Side-chain recognition between a nanobody and a toxin

Target toxin, possibly one domain of a larger protein: MNSSFRITPRAASDLRDIAGYTLMTWGRKQRDDYLRELDKRFNWLAENPTRGKPREDIREGYRSYSQGSHVIFYLVRDTCIDIIGVLHQRMDVLSYFDESDQ

Starting nanobody: QVQLQESGGGLVQPGGSLRLSCAASGFTLSFLFMYWVRQAPEKGLEWVSTIFSNGDFKYYKDSVKGRFTVSRDNAKNTLYLQMNSLKPEDAAQYYCAAGFTESGTEFDYRGQGTQVTVSS

The site joined a stretch of toxin strand, Phe5 to Ile7, to a helical surface where Ala12, Leu15, Ala19, Leu35 and Phe42 lay among charged residues: Arg16, Arg28, Arg31, Asp32, Arg36 and Asp39. Numbering is sequential along each chain and follows no antibody scheme.

At the start, the binder's CDR1 loop set Phe31 against hydrophobic residues of both strand and helices. In CDR2, Phe52 met target Ile7 and Ala12, while CDR3 laid Phe100 on the helices and paired Glu102 and Asp108 with target arginines. All structures were predicted and all outcomes came from comparing their computed interface scores, so nothing was measured. Each variant was made from, and judged against, the best design so far.

1. Serine 30 to asparagine in CDR1, together with aspartate 108 to glutamate in CDR3, ranked lower than the start. Ser30 had touched target Phe5 and made a backbone hydrogen bond to target Asp39, while Asp108 had formed salt bridges with target Arg28 and Arg31. The variant could not be placed reliably, and neither edit could be blamed alone.

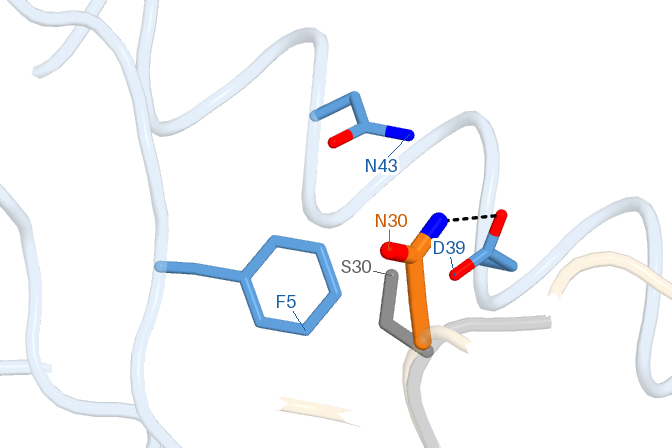
Serine 30 to asparagine near target Phe5, Asp39 and Asn43, with the old side chain gray, the new one orange and target residues blue. Here and below, any dashes link polar atoms that lie close in one sampled model; only those that persist from model to model count as bonds in the text.

2. Phenylalanine 31 to leucine in CDR1, with serine 53 to glutamine in CDR2, was predicted to boost binding, and both edits were kept. The smaller Leu31 retained target Leu15, Asp39 and Phe42, gave up Ile7 and Leu35, and gained Phe5. Gln53 reached target Ile7, whereas serine had lacked a consistent partner. The pose shifted as well: among other changes, binder Asn54 came against target Arg6 and binder Phe52 left target Ile7. The gain could have come from either edit or both.

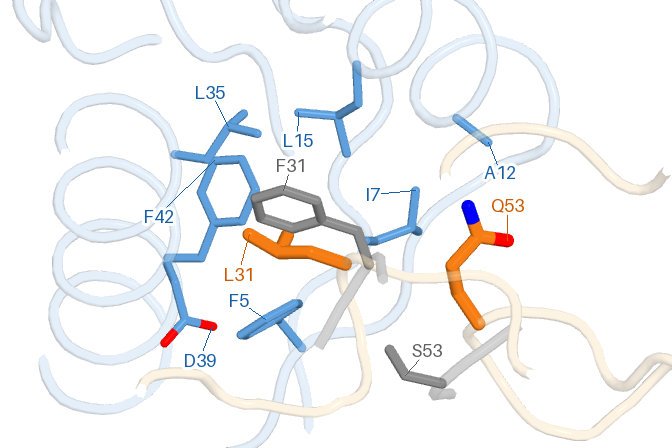
Phenylalanine 31 to leucine and serine 53 to glutamine, with target Phe5, Ile7, Leu15, Leu35 and Phe42.

3. Serine 30 to histidine was predicted to bind far worse and was dropped. Serine had rested against target Phe5, but the histidine variant had no dependable position on the toxin. The larger ring may have been hard to accommodate in the loop as it then stood.

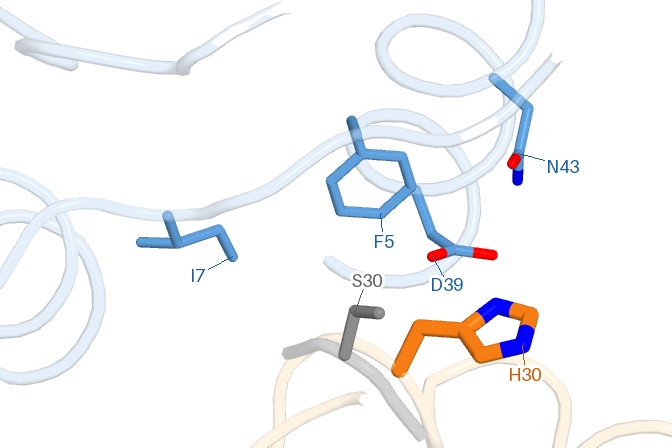
Serine 30 to histidine, with target Phe5, Ile7, Asp39 and Asn43.

4. Serine 30 to asparagine, now alone, was far inferior by the score. Asparagine still touched target Phe5, and new contacts appeared, including a hydrogen bond from binder Gln53 to the backbone of target Ile7. However, binder Asn54 lost its own bond to that backbone and its contact with target Arg6, and binder Asp108 no longer lay against target Arg31. These losses apparently outweighed the gains.

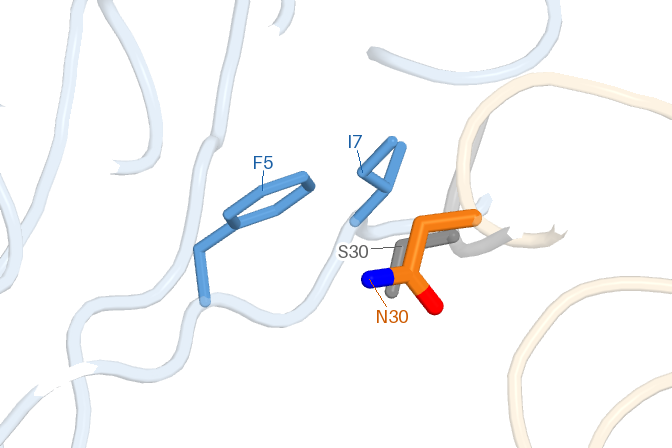
Serine 30 to asparagine beside target Phe5 and Ile7.

5. Leucine 29 to phenylalanine in CDR1 ranked higher and was carried forward. Neither side chain consistently touched the toxin in this pose. Neighbouring binder Thr28 gained contact with target Arg36 but lost a hydrogen bond to target Asp39, and CDR3 shed some packing. The ring may have acted indirectly by shaping CDR1, though the contacts gave no clear explanation.

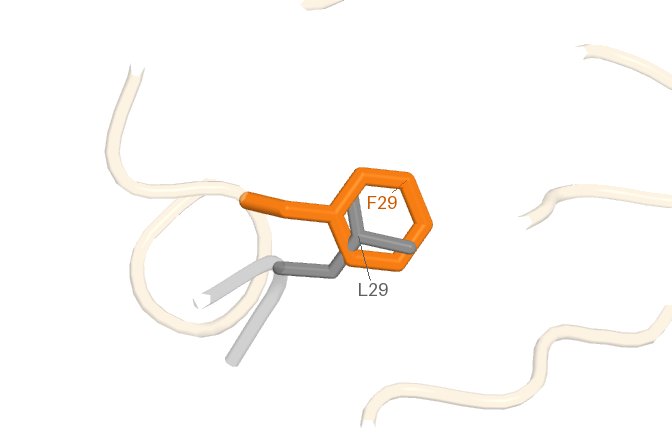
Leucine 29 to phenylalanine, with no target residue near enough to draw.

6. Aspartate 56 to proline in CDR2, combined with aspartate 108 to asparagine, was predicted to be severely damaging. The aspartates had formed salt bridges with target Arg6 and Arg31, respectively, and the variant gave no trustworthy complex. Either lost charge, or proline's constraint on the backbone, could have been responsible.

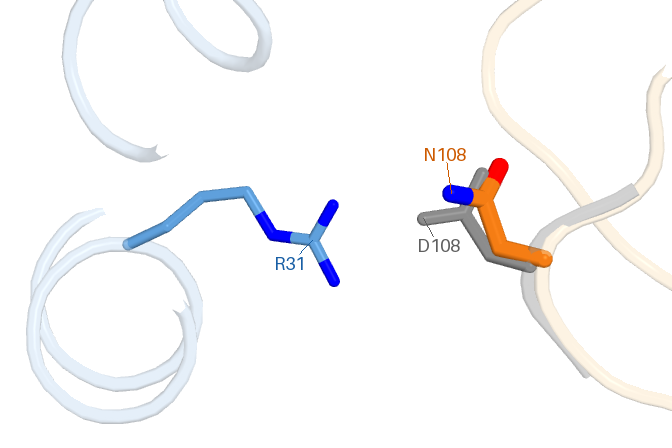
Aspartate 108 to asparagine near target Arg31, with the variant laid onto the earlier design's pose.

7. Serine 30 to histidine, tried again with Phe29 present, was predicted to be advantageous and joined the best design so far. Histidine kept the contact with target Phe5 and added a hydrogen bond to its backbone, as a flat ring bearing polar nitrogens can. Only position 29 distinguished this design from variant 3, which suggested that the neighbouring residue determined whether histidine could be seated.

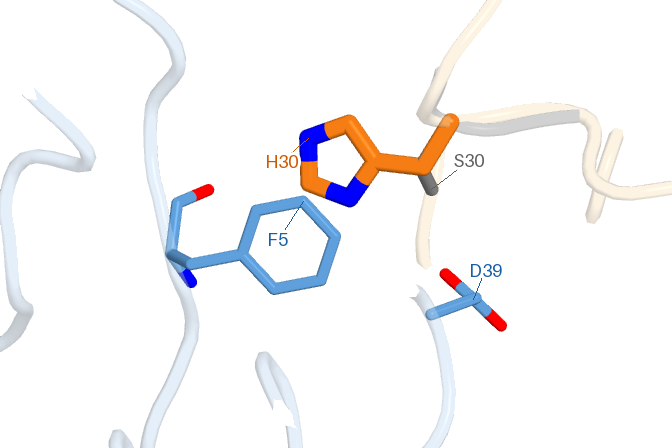
Serine 30 to histidine beside target Phe5 and Asp39.

8. Threonine 28 to histidine in CDR1, with asparagine 54 to isoleucine in CDR2, ranked far lower. Thr28 had nestled against target Leu35, Arg36 and Asp39, and Asn54 had hydrogen-bonded to the backbone of target Ile7. No reliable arrangement emerged. Added bulk at the first position and the missing amide at the second were both plausible causes.

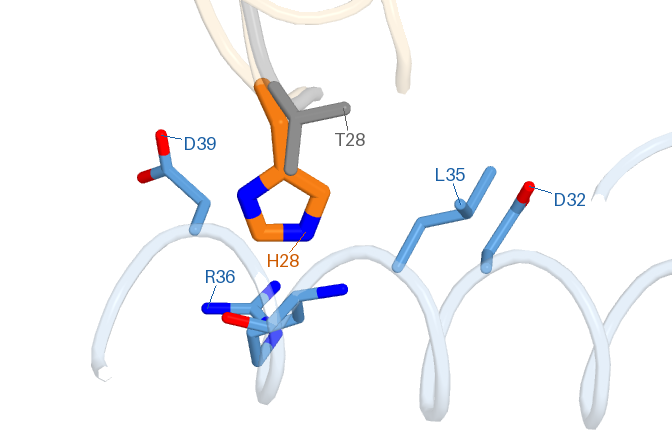
Threonine 28 to histidine, with target Asp32, Leu35, Arg36 and Asp39.

9. Histidine 30 to leucine was predicted to diminish binding sharply. Leucine's side chain could not reproduce the hydrogen bond to the backbone of target Phe5, and the binder's placement became uncertain. Serine had also managed without that bond, so shape or polarity probably mattered too.

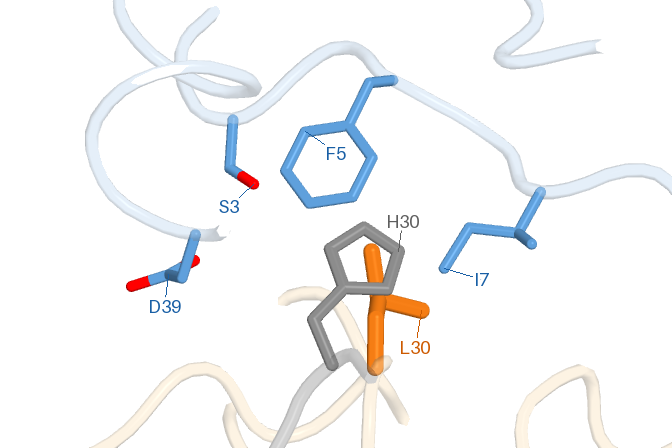
Histidine 30 to leucine, with target Ser3, Phe5, Ile7 and Asp39.

10. With asparagine 54 to tyrosine, the design was predicted to bind much worse. Asparagine had fitted against target Arg6 and Ile7 while bonding to the strand's backbone. A bulky ring probably could not imitate that close polar fit, although the model was too uncertain to show new contacts.

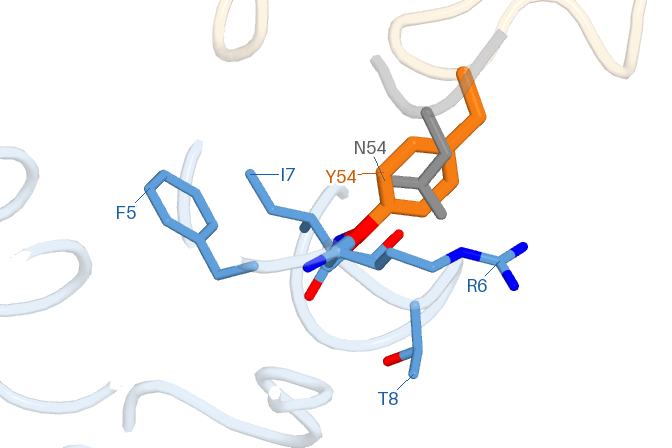
Asparagine 54 to tyrosine along target Phe5, Arg6, Ile7 and Thr8.

11. Glutamine 53 to glutamate was greatly inferior by the score. Glutamine had lain against target Ile7, and the variant found no convincing binding position. Because the two side chains are nearly the same shape, the likely cost was a charge beside a hydrophobic residue, or the loss of a hydrogen-bond donor.

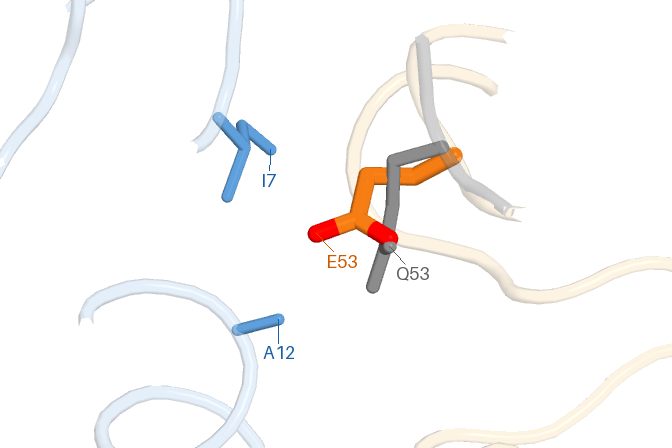
Glutamine 53 to glutamate near target Ile7 and Ala12, overlaid on the earlier design's pose.

12. Tyrosine 109 to aspartate in CDR3 was predicted to be tolerated, ranking about the same, and tyrosine stayed. Its hydrogen bonds to target Arg31 and Asp32 gave way in the variant to a salt bridge with target Arg28. On this charged patch, one polar arrangement seemed to compensate for the other.

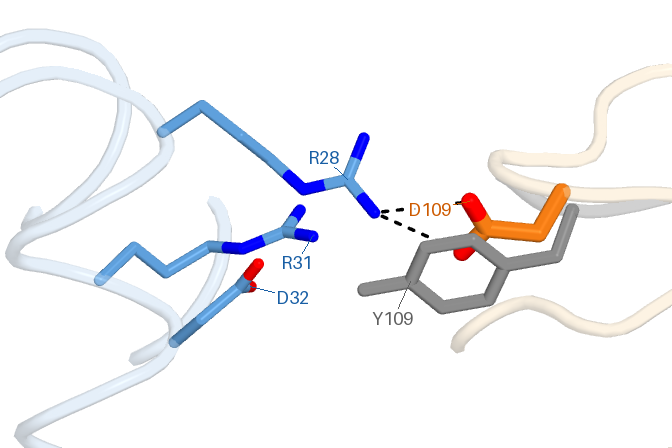
Tyrosine 109 to aspartate, with target Arg28, Arg31 and Asp32.

13. Histidine 30 to methionine, paired with aspartate 108 to tyrosine, was predicted to be highly damaging. The edits removed the groups that had hydrogen-bonded to the backbone of target Phe5 and formed a salt bridge with target Arg31. The complex could not be modelled with confidence, and the two effects were not separable.

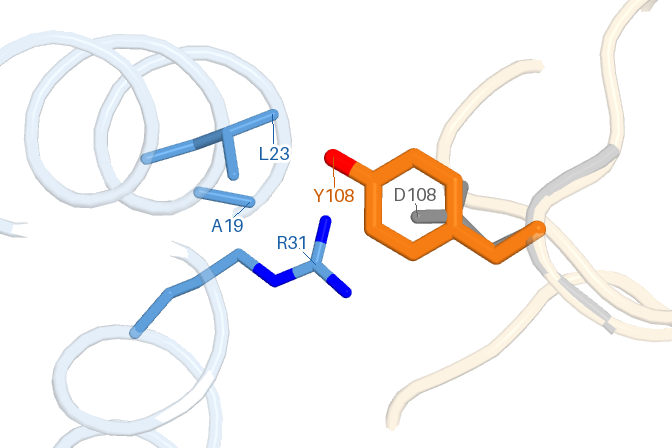
Aspartate 108 to tyrosine near target Ala19, Leu23 and Arg31, overlaid on the earlier design's pose.

14. Threonine 28 to glutamine ranked lower. Glutamine touched the same target residues, Leu35, Arg36 and Asp39, so the contacts did not explain the decline. A compact, branched side chain may have been easier to hold against the helix than a long, flexible one.

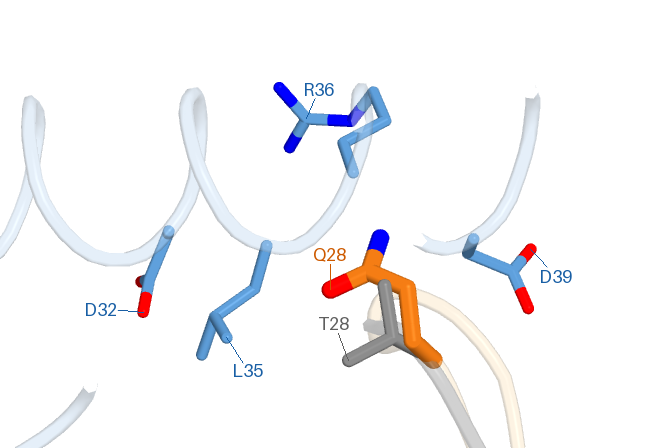
Threonine 28 to glutamine, with target Asp32, Leu35, Arg36 and Asp39.

15. Phenylalanine 57 to threonine in CDR2 was superior by the score and was retained. The ring had only grazed target Pro9, and threonine made no lasting contact. No new interaction accounted for the gain, but a small polar residue may have suited a position where the ring did little.

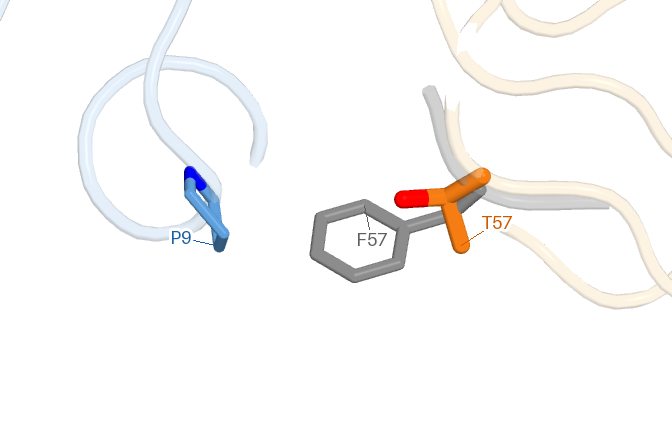
Phenylalanine 57 to threonine near target Pro9.

16. Threonine 101 to serine in CDR3 left predicted binding essentially unchanged and was not adopted. Threonine had leaned on target Arg16, which serine merely brushed. The extra methyl group appeared to contribute little.

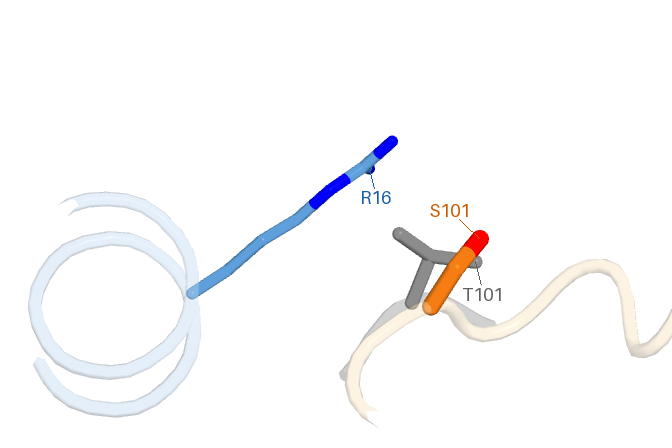
Threonine 101 to serine beside target Arg16.

17. Lysine 58 to threonine in CDR2 ranked about level with the best design so far, so lysine remained. Neither residue engaged the toxin steadily, which probably explained the indifference to length and charge.

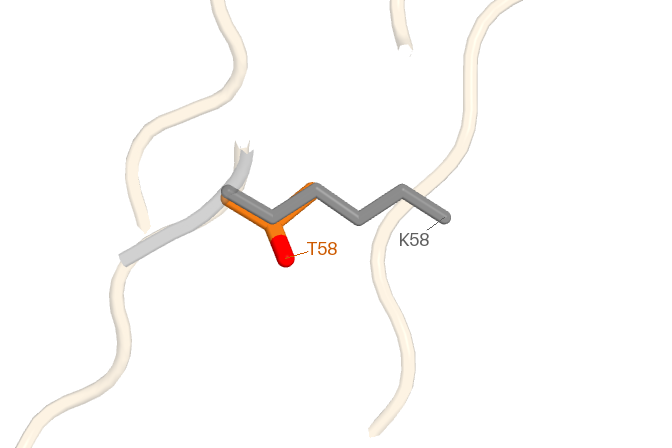
Lysine 58 to threonine, with no target residue close enough to show.

The best design overall had this sequence: QVQLQESGGGLVQPGGSLRLSCAASGFTFHLLFMYWVRQAPEKGLEWVSTIFQNGDTKYYKDSVKGRFTVSRDNAKNTLYLQMNSLKPEDAAQYYCAAGFTESGTEFDYRGQGTQVTVSS

It carried Phe29, His30, Leu31, Gln53 and Thr57 as its changes, ranked far higher than the start, and had a confidently predicted interface.

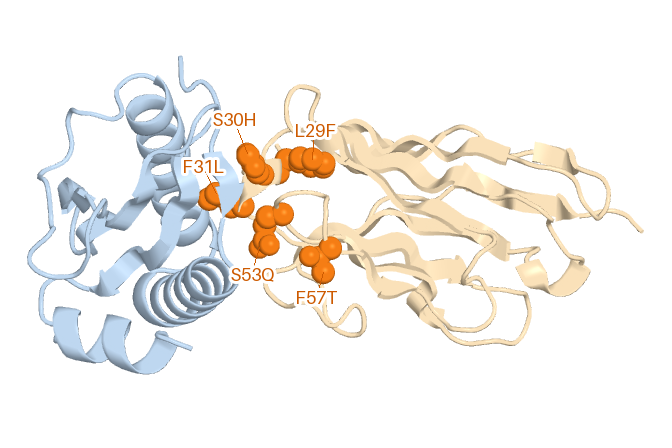
The final complex, with the target pale blue, the binder pale orange and side chains that differ from the start as orange spheres.

The predictions favored a binder that met the toxin's strand with neutral polar side chains: His30 and Asn54 bonding to the backbone of target Phe5 and Ile7, respectively, and Gln53 lying against target Ile7. His30 was favored only once binder Phe29 was present. On the hydrophobic surface, the preferred design set Leu31 among target Phe5, Leu15, Leu35 and Phe42, with compact Thr28 and the unedited Phe100 also touching target Leu35. Binder Asp56 and Asp108 paired with target Arg6 and Arg31, although neither acid was edited alone.

The predictions disfavored glutamine at binder position 28, asparagine or leucine at 30, glutamate at 53 and tyrosine at 54, along with every paired edit that replaced Asp108. They allowed latitude at binder positions 58, 101 and 109, and at 57 they preferred a small polar side chain to an aromatic ring.